User: The target is the glucose-specific EIICBA component of the PTS system from Collinsella, possibly just one domain of it: MGFLSNLFGGKTSEVEQSATEDGRTAEASPQAAPVATVLCPVSGTVMDISEVNDPVFAGKAMGDGIAIVPSEGVLVAPISGTVEALFPTGHALAIKDEAGMGVMLHIGIDTVDMKGDGFIARIAQGDRVEAGQILVEFDREKIAAAGFEDTTMMVVTELGSDLSLAKCPAGAVSRGDVVLSLVR

The starting design is a 63-residue minibinder: QREIRRALMKYAERLMEQLMEIREALESSDDDDDDEVEEAIRALRRFLRVMARIIRNFLRRQQ

In silico complex, binder last:
């Protein structure tokens, strides 16, 4: 397979893809590099946000994105930026980067009703965070025992008007995998 | 959709009720560290402001 060396800038054959930078031929894929990437905030099984059992999130009222049924109770920052808001119970937060992209994370469905039981925030509102940094530890057994789903929602709340969102396929994911890309 | 707007309004009302319960619990705490209470109230107001912005943007795009 010669395609991987082309993607990583290896010089192979001019036949393969100098045409992509001219951006006009049908062969040239419009695979423009993403403007930004968003990391998987929790390991588990990803689904489209439209599939969650919450009509507000499934209707994309908070933004487009994904949900993850977690396999572990550690939520990490999907982007570098500032914790713009942290709900006092620790189950929901918003991060905004220097470009103005906003991402909201919500651990579980209806888990505000747990009143913070089972959630330990490791950061505070106003903190600067780096992608991959631990934000919240949550107790999946307490969530289940209380009768709630632990499905974790990640939505892009603020996106430049010239950008769109490319999503990873459904299936198994690990923290730190690229799961969303912002594309022009 | 009317259905999505109705669901959003119910969600907003529920969130407001939960935030008011949290505020009441913080204000009635025997721990009278006023700095911790004020910080929690500021965090709550900021979260509500962010949520209001997100909801307003959604409603504008519904047409």

Where does it sit?

Advisor: Its two helices lie across a largely hydrophobic patch that includes the target's Met62, Ala85, Phe87 and Val112, bordered by the acidic Glu84, Asp110, Asp113 and Glu158. Every structure and outcome here is predicted, with no binding measurements behind it.

User: The first trial makes R14D, I22L and F47L in the binder. Arg14 forms salt bridges with the target's Asp110 and Asp113, Ile22 touches its Phe87 and Thr89, and Phe47 its Ala85, Phe87 and Ala92. What happens?

Advisor: The variant underperforms the start in silico and has no reliable pose. Aspartate may repel the acidic pair, and leucine may underfill the ring's space, but the effects can't be separated.

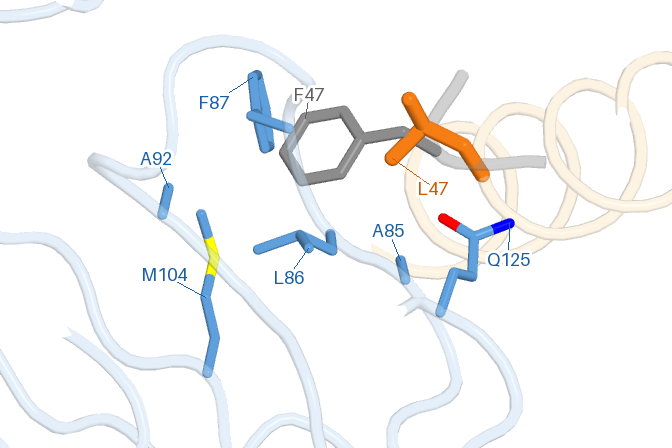
F47L near the target's Ala85, Phe87 and Ala92, with the old side chain gray, the new one orange and target residues blue. Dashes in these pictures mark polar contacts in a single prediction; the description keeps to bonds found in a majority of the models.

User: Again from the start, what about R14K with R46I? The binder's Arg46 rests against the target's Gln125.

Advisor: This pair outperforms the start in silico and is carried forward. Lys14 keeps the salt bridge to the target's Asp113 and touches its Val112, while Ile46 reaches both Gln125 and Ala85. Added packing with the charge preserved may explain it.

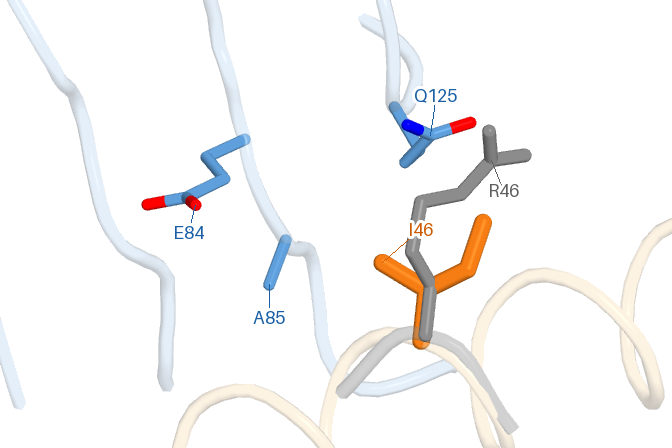
R46I beside the target's Glu84, Ala85 and Gln125.

User: Next come M16E, A43N and I46Q. The binder's Met16 has no stable contact, Ala43 grazes the target's Leu86, and Ile46 has the packing just described.

Advisor: In silico they outperform the best design so far, and all three stay. Asn43 meets the target's Pro88 and hydrogen-bonds to its Gln125. Gln46 keeps the packing and adds a hydrogen bond to the target's Glu84 backbone, while Glu16 makes no lasting contact. The amides probably suit this partly polar edge.

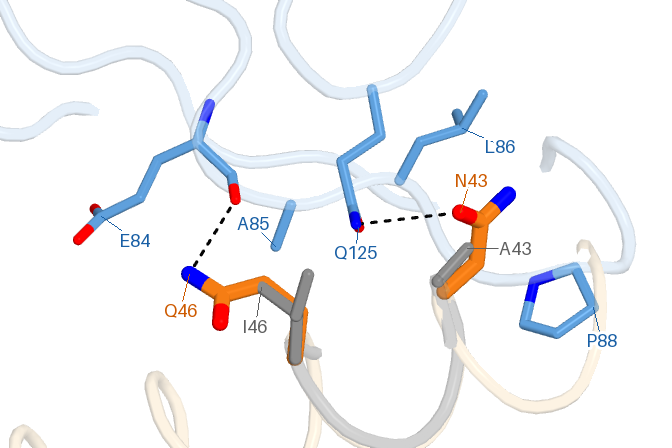
I46Q and A43N with the target's Glu84, Pro88 and Gln125.

User: And R42K with R53H? The binder's Arg42 only brushes the target's Gln125. Arg53 pairs with its Glu84 and Glu158, though near the like-charged Lys96.

Advisor: That underperforms in silico by a wide margin and is dropped. Lys42 still just brushes the target, while His53 has only a hydrogen bond to the target's Glu158. Shorter and mostly neutral, histidine loses the salt bridges, the likely cost.

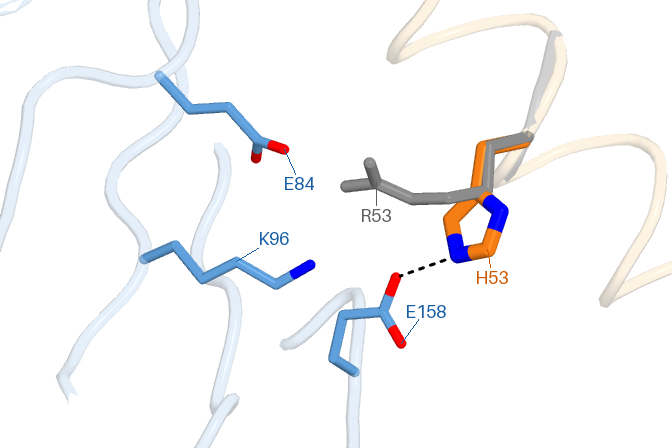
R53H among the target's Glu84, Lys96 and Glu158.

User: What do Q18V and L44Y do? The binder's Gln18 now lies against the target's Phe87 and Val112, and Leu44 against its Phe87 and Pro88.

Advisor: The result outperforms in silico, becoming the best design so far. Val18 packs against the target's Val112 and Lys115, and Tyr44 keeps leucine's partners. A nonpolar valine and a broad ring plausibly fit these surfaces better. The binder's Tyr11 also gains a hydrogen bond to the target's His106.

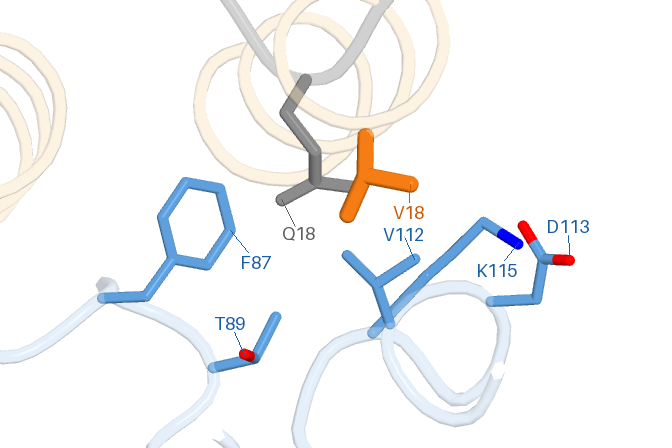
Q18V near the target's Phe87, Val112 and Lys115.

User: Suppose Y44H joins F58Y, where the binder's Phe58 leans on the target's Lys60 and Ala61, and Tyr44 on its Phe87 and Pro88.

Advisor: The pair underperforms badly in silico and is discarded. Both new rings keep the same partners, so the contacts don't explain it, though both are more polar.

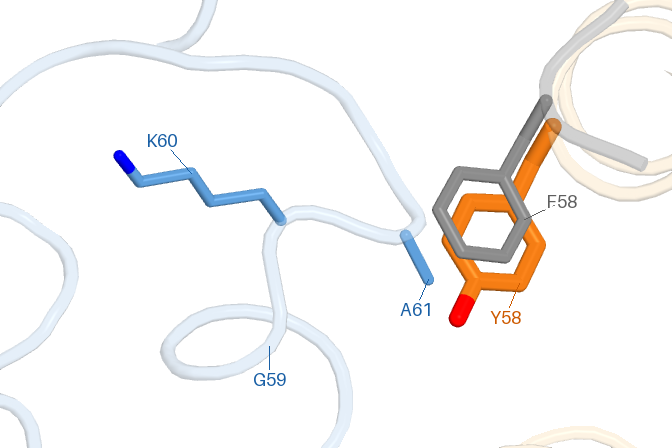
F58Y beside the target's Gly59, Lys60 and Ala61.

User: How about I4F and K14Q? The binder's Ile4 touches the target's Gly59, and Lys14 touches its Val112 and pairs with Asp113.

Advisor: These underperform in silico, so neither is kept. Phe4 shifts to the target's Val56 and Ala61. Gln14 still touches Val112 and hydrogen-bonds to both aspartates, but a neutral amide may be a poor substitute for a positive charge.

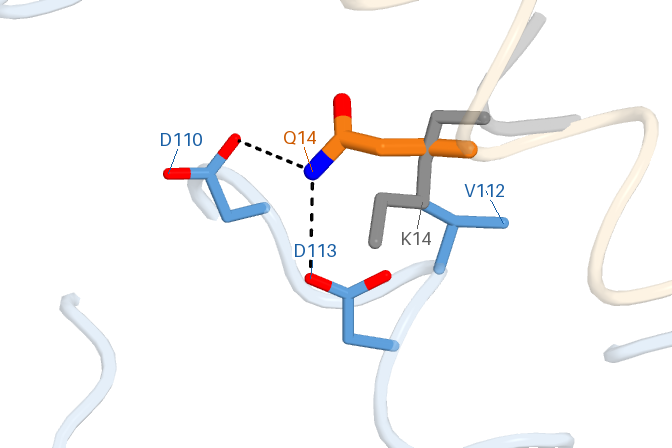
K14Q with the target's Asp110, Val112 and Asp113.

User: Another trial combines I4V, I22V and Q46V. The binder's Ile4 meets the target's Gly59, Ile22 skims its Pro88, Thr89 and Lys115, and Gln46 bonds to its Glu84 backbone.

Advisor: In silico this underperforms heavily and is set aside. Val4 hardly reaches the target, Val22 has no stable contact, and Val46 keeps its packing but lacks the hydrogen bond. Several small losses probably add up.

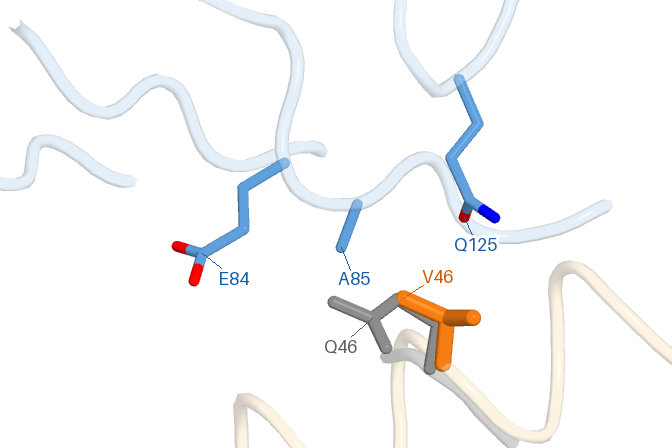
Q46V near the target's Glu84, Ala85 and Gln125.

User: What of I22L, N43H and Q46L? The binder's Ile22 makes only glancing contact, while Asn43 and Gln46 hydrogen-bond to the target's Gln125 and Glu84.

Advisor: The variant underperforms severely in silico and isn't retained. No dependable pose emerges, so blaming the two lost amides is only an inference.

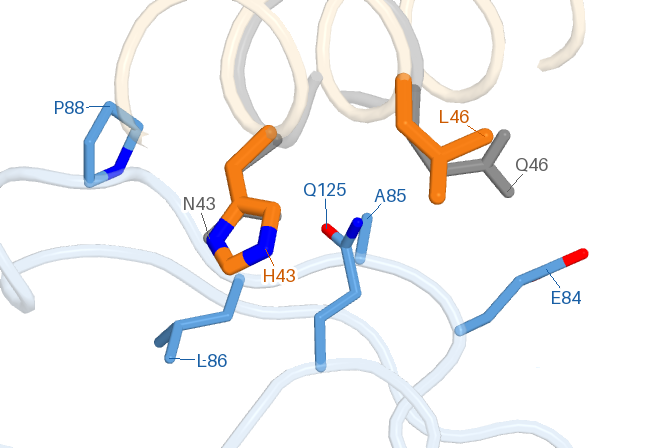
N43H and Q46L with the target's Glu84, Pro88 and Gln125.

User: Then A40G, Q46K and F47Y? The binder's Ala40 touches the target's Pro88, Gln46 bonds to its Glu84, and Phe47 sits among its Ala85, Phe87, Ala92 and Met104.

Advisor: They underperform by far in silico, with no trustworthy placement, and are dropped. Glycine can loosen a helix, and tyrosine may force a hydroxyl into a nonpolar pocket.

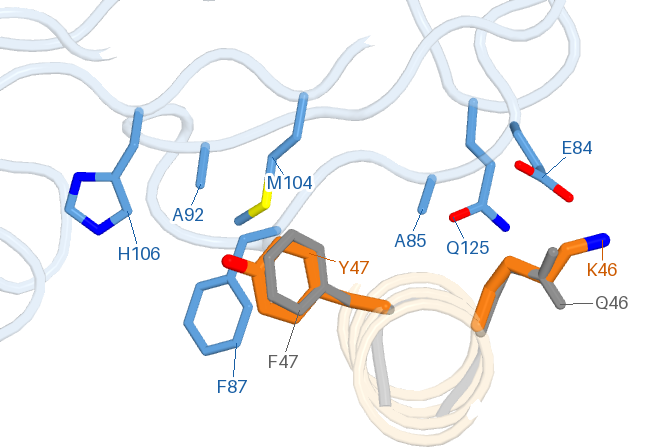
F47Y and Q46K near the target's Glu84, Phe87, Ala92 and Met104.

User: What happens with K14R, R23I and I54L? The binder's Lys14 pairs with the target's Asp113, Arg23 has no regular partner, and Ile54 contacts the target's Met62 and Thr157.

Advisor: This set outperforms in silico and becomes the best design so far. Arg14 bridges the target's Asp110 and Asp113, Leu54 adds its Met104 to the existing partners, and Ile23 stays clear. Arginine's broad charged tip and leucine's different branching could both help. The binder's Tyr11 also picks up a hydrogen bond to the target's His91.

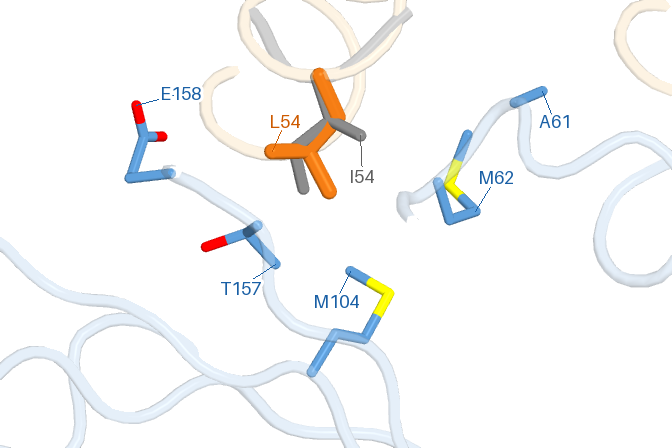
I54L near the target's Met62, Met104 and Thr157, with the old binder laid onto the new pose.

User: And S29A with A40R? The binder's Ser29 is in a loop without stable target contact, and Ala40 rests on the target's Pro88.

Advisor: The pair underperforms in silico and is left behind. Neither new residue holds on to the target, and the binder's Asn43 also loses the target's Pro88. Arginine may be too bulky for that spot.

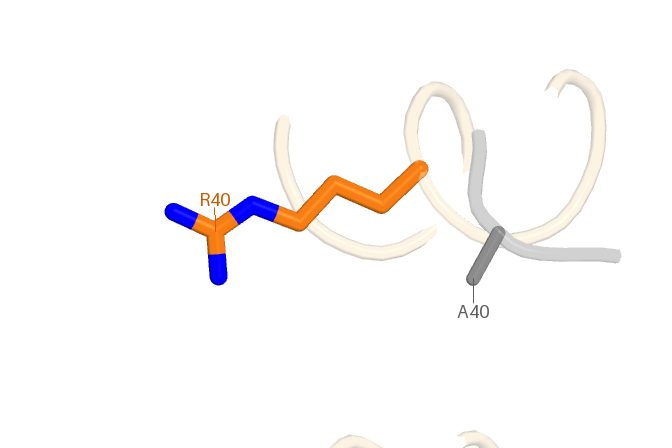
A40R, with the old binder laid onto the new pose and no target residue close enough to draw.

User: Consider Y11S, R42L and F47Y. The binder's Tyr11 bonds to the target's His91 and His106, Arg42 grazes its Gln125, and Phe47 occupies the pocket by its Phe87.

Advisor: Here the design greatly underperforms in silico and is not kept. Its pose is unresolved. Serine is probably too short to reach the histidines, and the hydroxyl at 47 is again suspect.

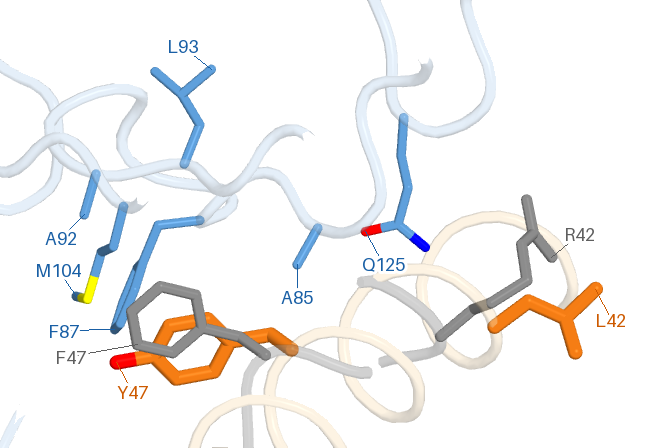
F47Y and R42L with the target's Phe87, Ala92, Met104 and Gln125.

User: What about L15A, A40R and N43P? The binder's Leu15 packs against the target's Phe87 and Val112, Ala40 and Asn43 against its Pro88, and Asn43 bonds to its Gln125.

Advisor: In silico the trio underperforms sharply, yields no credible pose and is discarded. Alanine may leave a cavity, and proline may distort the second helix.

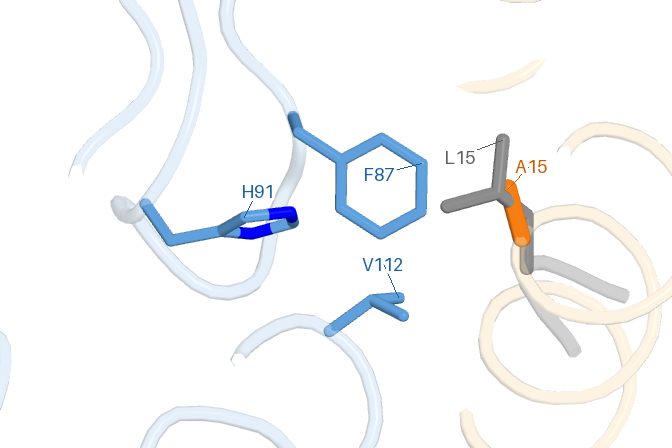
L15A beside the target's Phe87, His91 and Val112.

User: How do L8K, A12M and R42H fare? The binder's Leu8 touches the target's Phe8 and Val56, Ala12 its Leu4, and Arg42 just reaches its Gln125.

Advisor: They underperform by a large margin in silico and are dropped. Lys8 meets the target's Val56 and Met62 and bonds to its Ala61 backbone, and His42 bonds to its Gln125. However, the contacts with the target's Phe8 and Leu4 vanish, and new hydrogen bonds may not repay that hydrophobic loss.

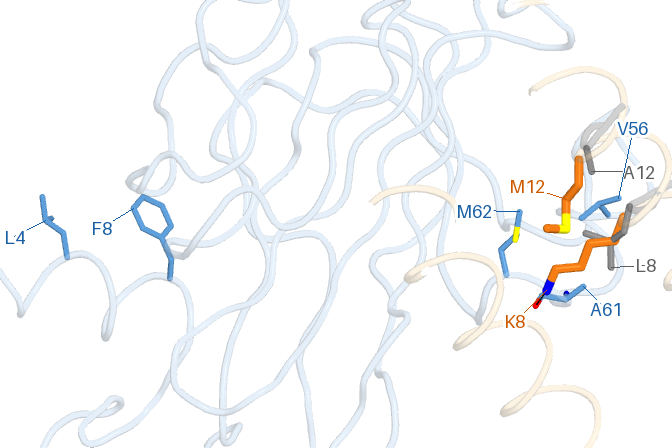
L8K and A12M near the target's Leu4, Phe8, Val56 and Ala61.

User: And L15F, I22V and R61P? The binder's Leu15 contacts the target's Phe87 and Val112, Ile22 skims its Pro88 and Thr89, and Arg61 touches its Ala19 and bonds to its Lys60 backbone.

Advisor: This combination strongly underperforms in silico, so the best design so far stands. Phe15 keeps the same partners, Val22 remains marginal, and Pro61 loses contact. The binder's Tyr11 leaves both histidines for the target's Asp54 and Val56, perhaps displaced by the larger ring at 15.

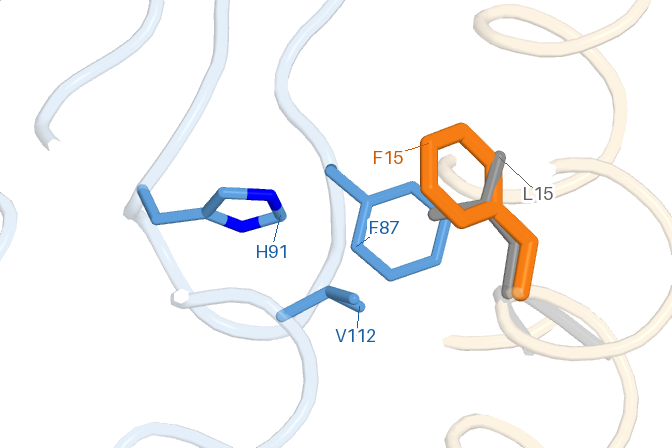
L15F with the target's Phe87, His91 and Val112.

User: What about F47Y, R49P and I55E? The binder's Phe47 sits in its pocket by the target's Phe87, Arg49 brushes the target's Phe3, and Ile55 lies on its Phe8.

Advisor: A large drop follows: the variant underperforms in silico, has no convincing pose and is not kept. A hydroxyl in the pocket, a mid-helix proline or a charge against an aromatic ring could each be responsible.

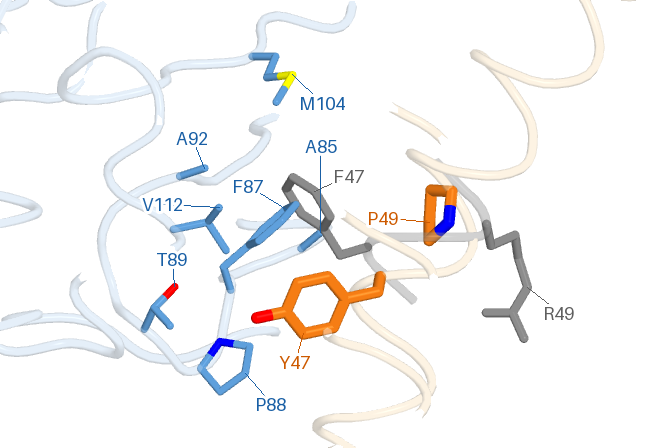
F47Y and R49P near the target's Ala85, Phe87, Ala92 and Met104.

User: Which design is best overall?

Advisor: It carries M16E, Q18V, R23I, A43N, L44Y, R46Q and I54L, with Arg14 restored. It far outperforms the start in silico, with a confidently predicted interface: QREIRRALMKYAERLEEVLMEIIEALESSDDDDDDEVEEAIRNYRQFLRVMARLIRNFLRRQQ

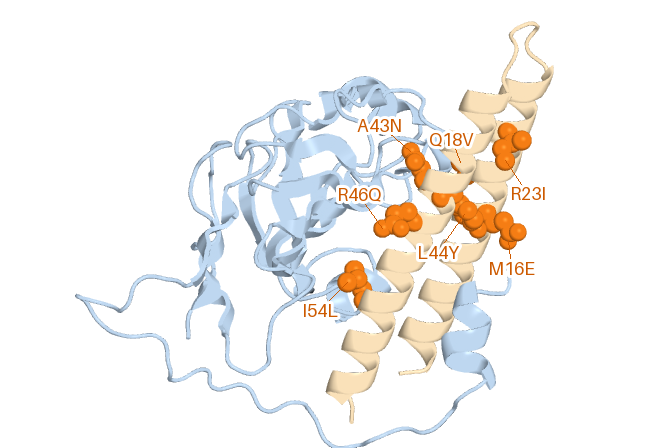
The final complex, with the target pale blue, the binder pale orange and side chains that differ from the start as orange spheres.

User: So what does this target want from a binder?

Advisor: Mutations always come in groups here, so single positions are inferences. The predictions favor a nonpolar center: the binder's Leu15, Val18, Tyr44, Phe47 and Leu54 covering the target's Phe87, Pro88, Met104 and Val112, with Leu8 and Ile55 against its Phe8.

Around that, they favor a positive binder residue at 14 for the target's Asp110 and Asp113, and arginine at 53 for its Glu84 and Glu158. The binder's Tyr11 suits the target's His91 and His106, amides at binder positions 43 and 46 suit the edge by Gln125 and Glu84, and a small alanine at 40 suits Pro88.

They disfavor removing those charges or hydrogen bonds, resizing the binder's Leu15, making its hydrophobic contacts more polar, and putting proline in its helices. Every variant that replaces the binder's Phe47 lacks a reliable predicted pose.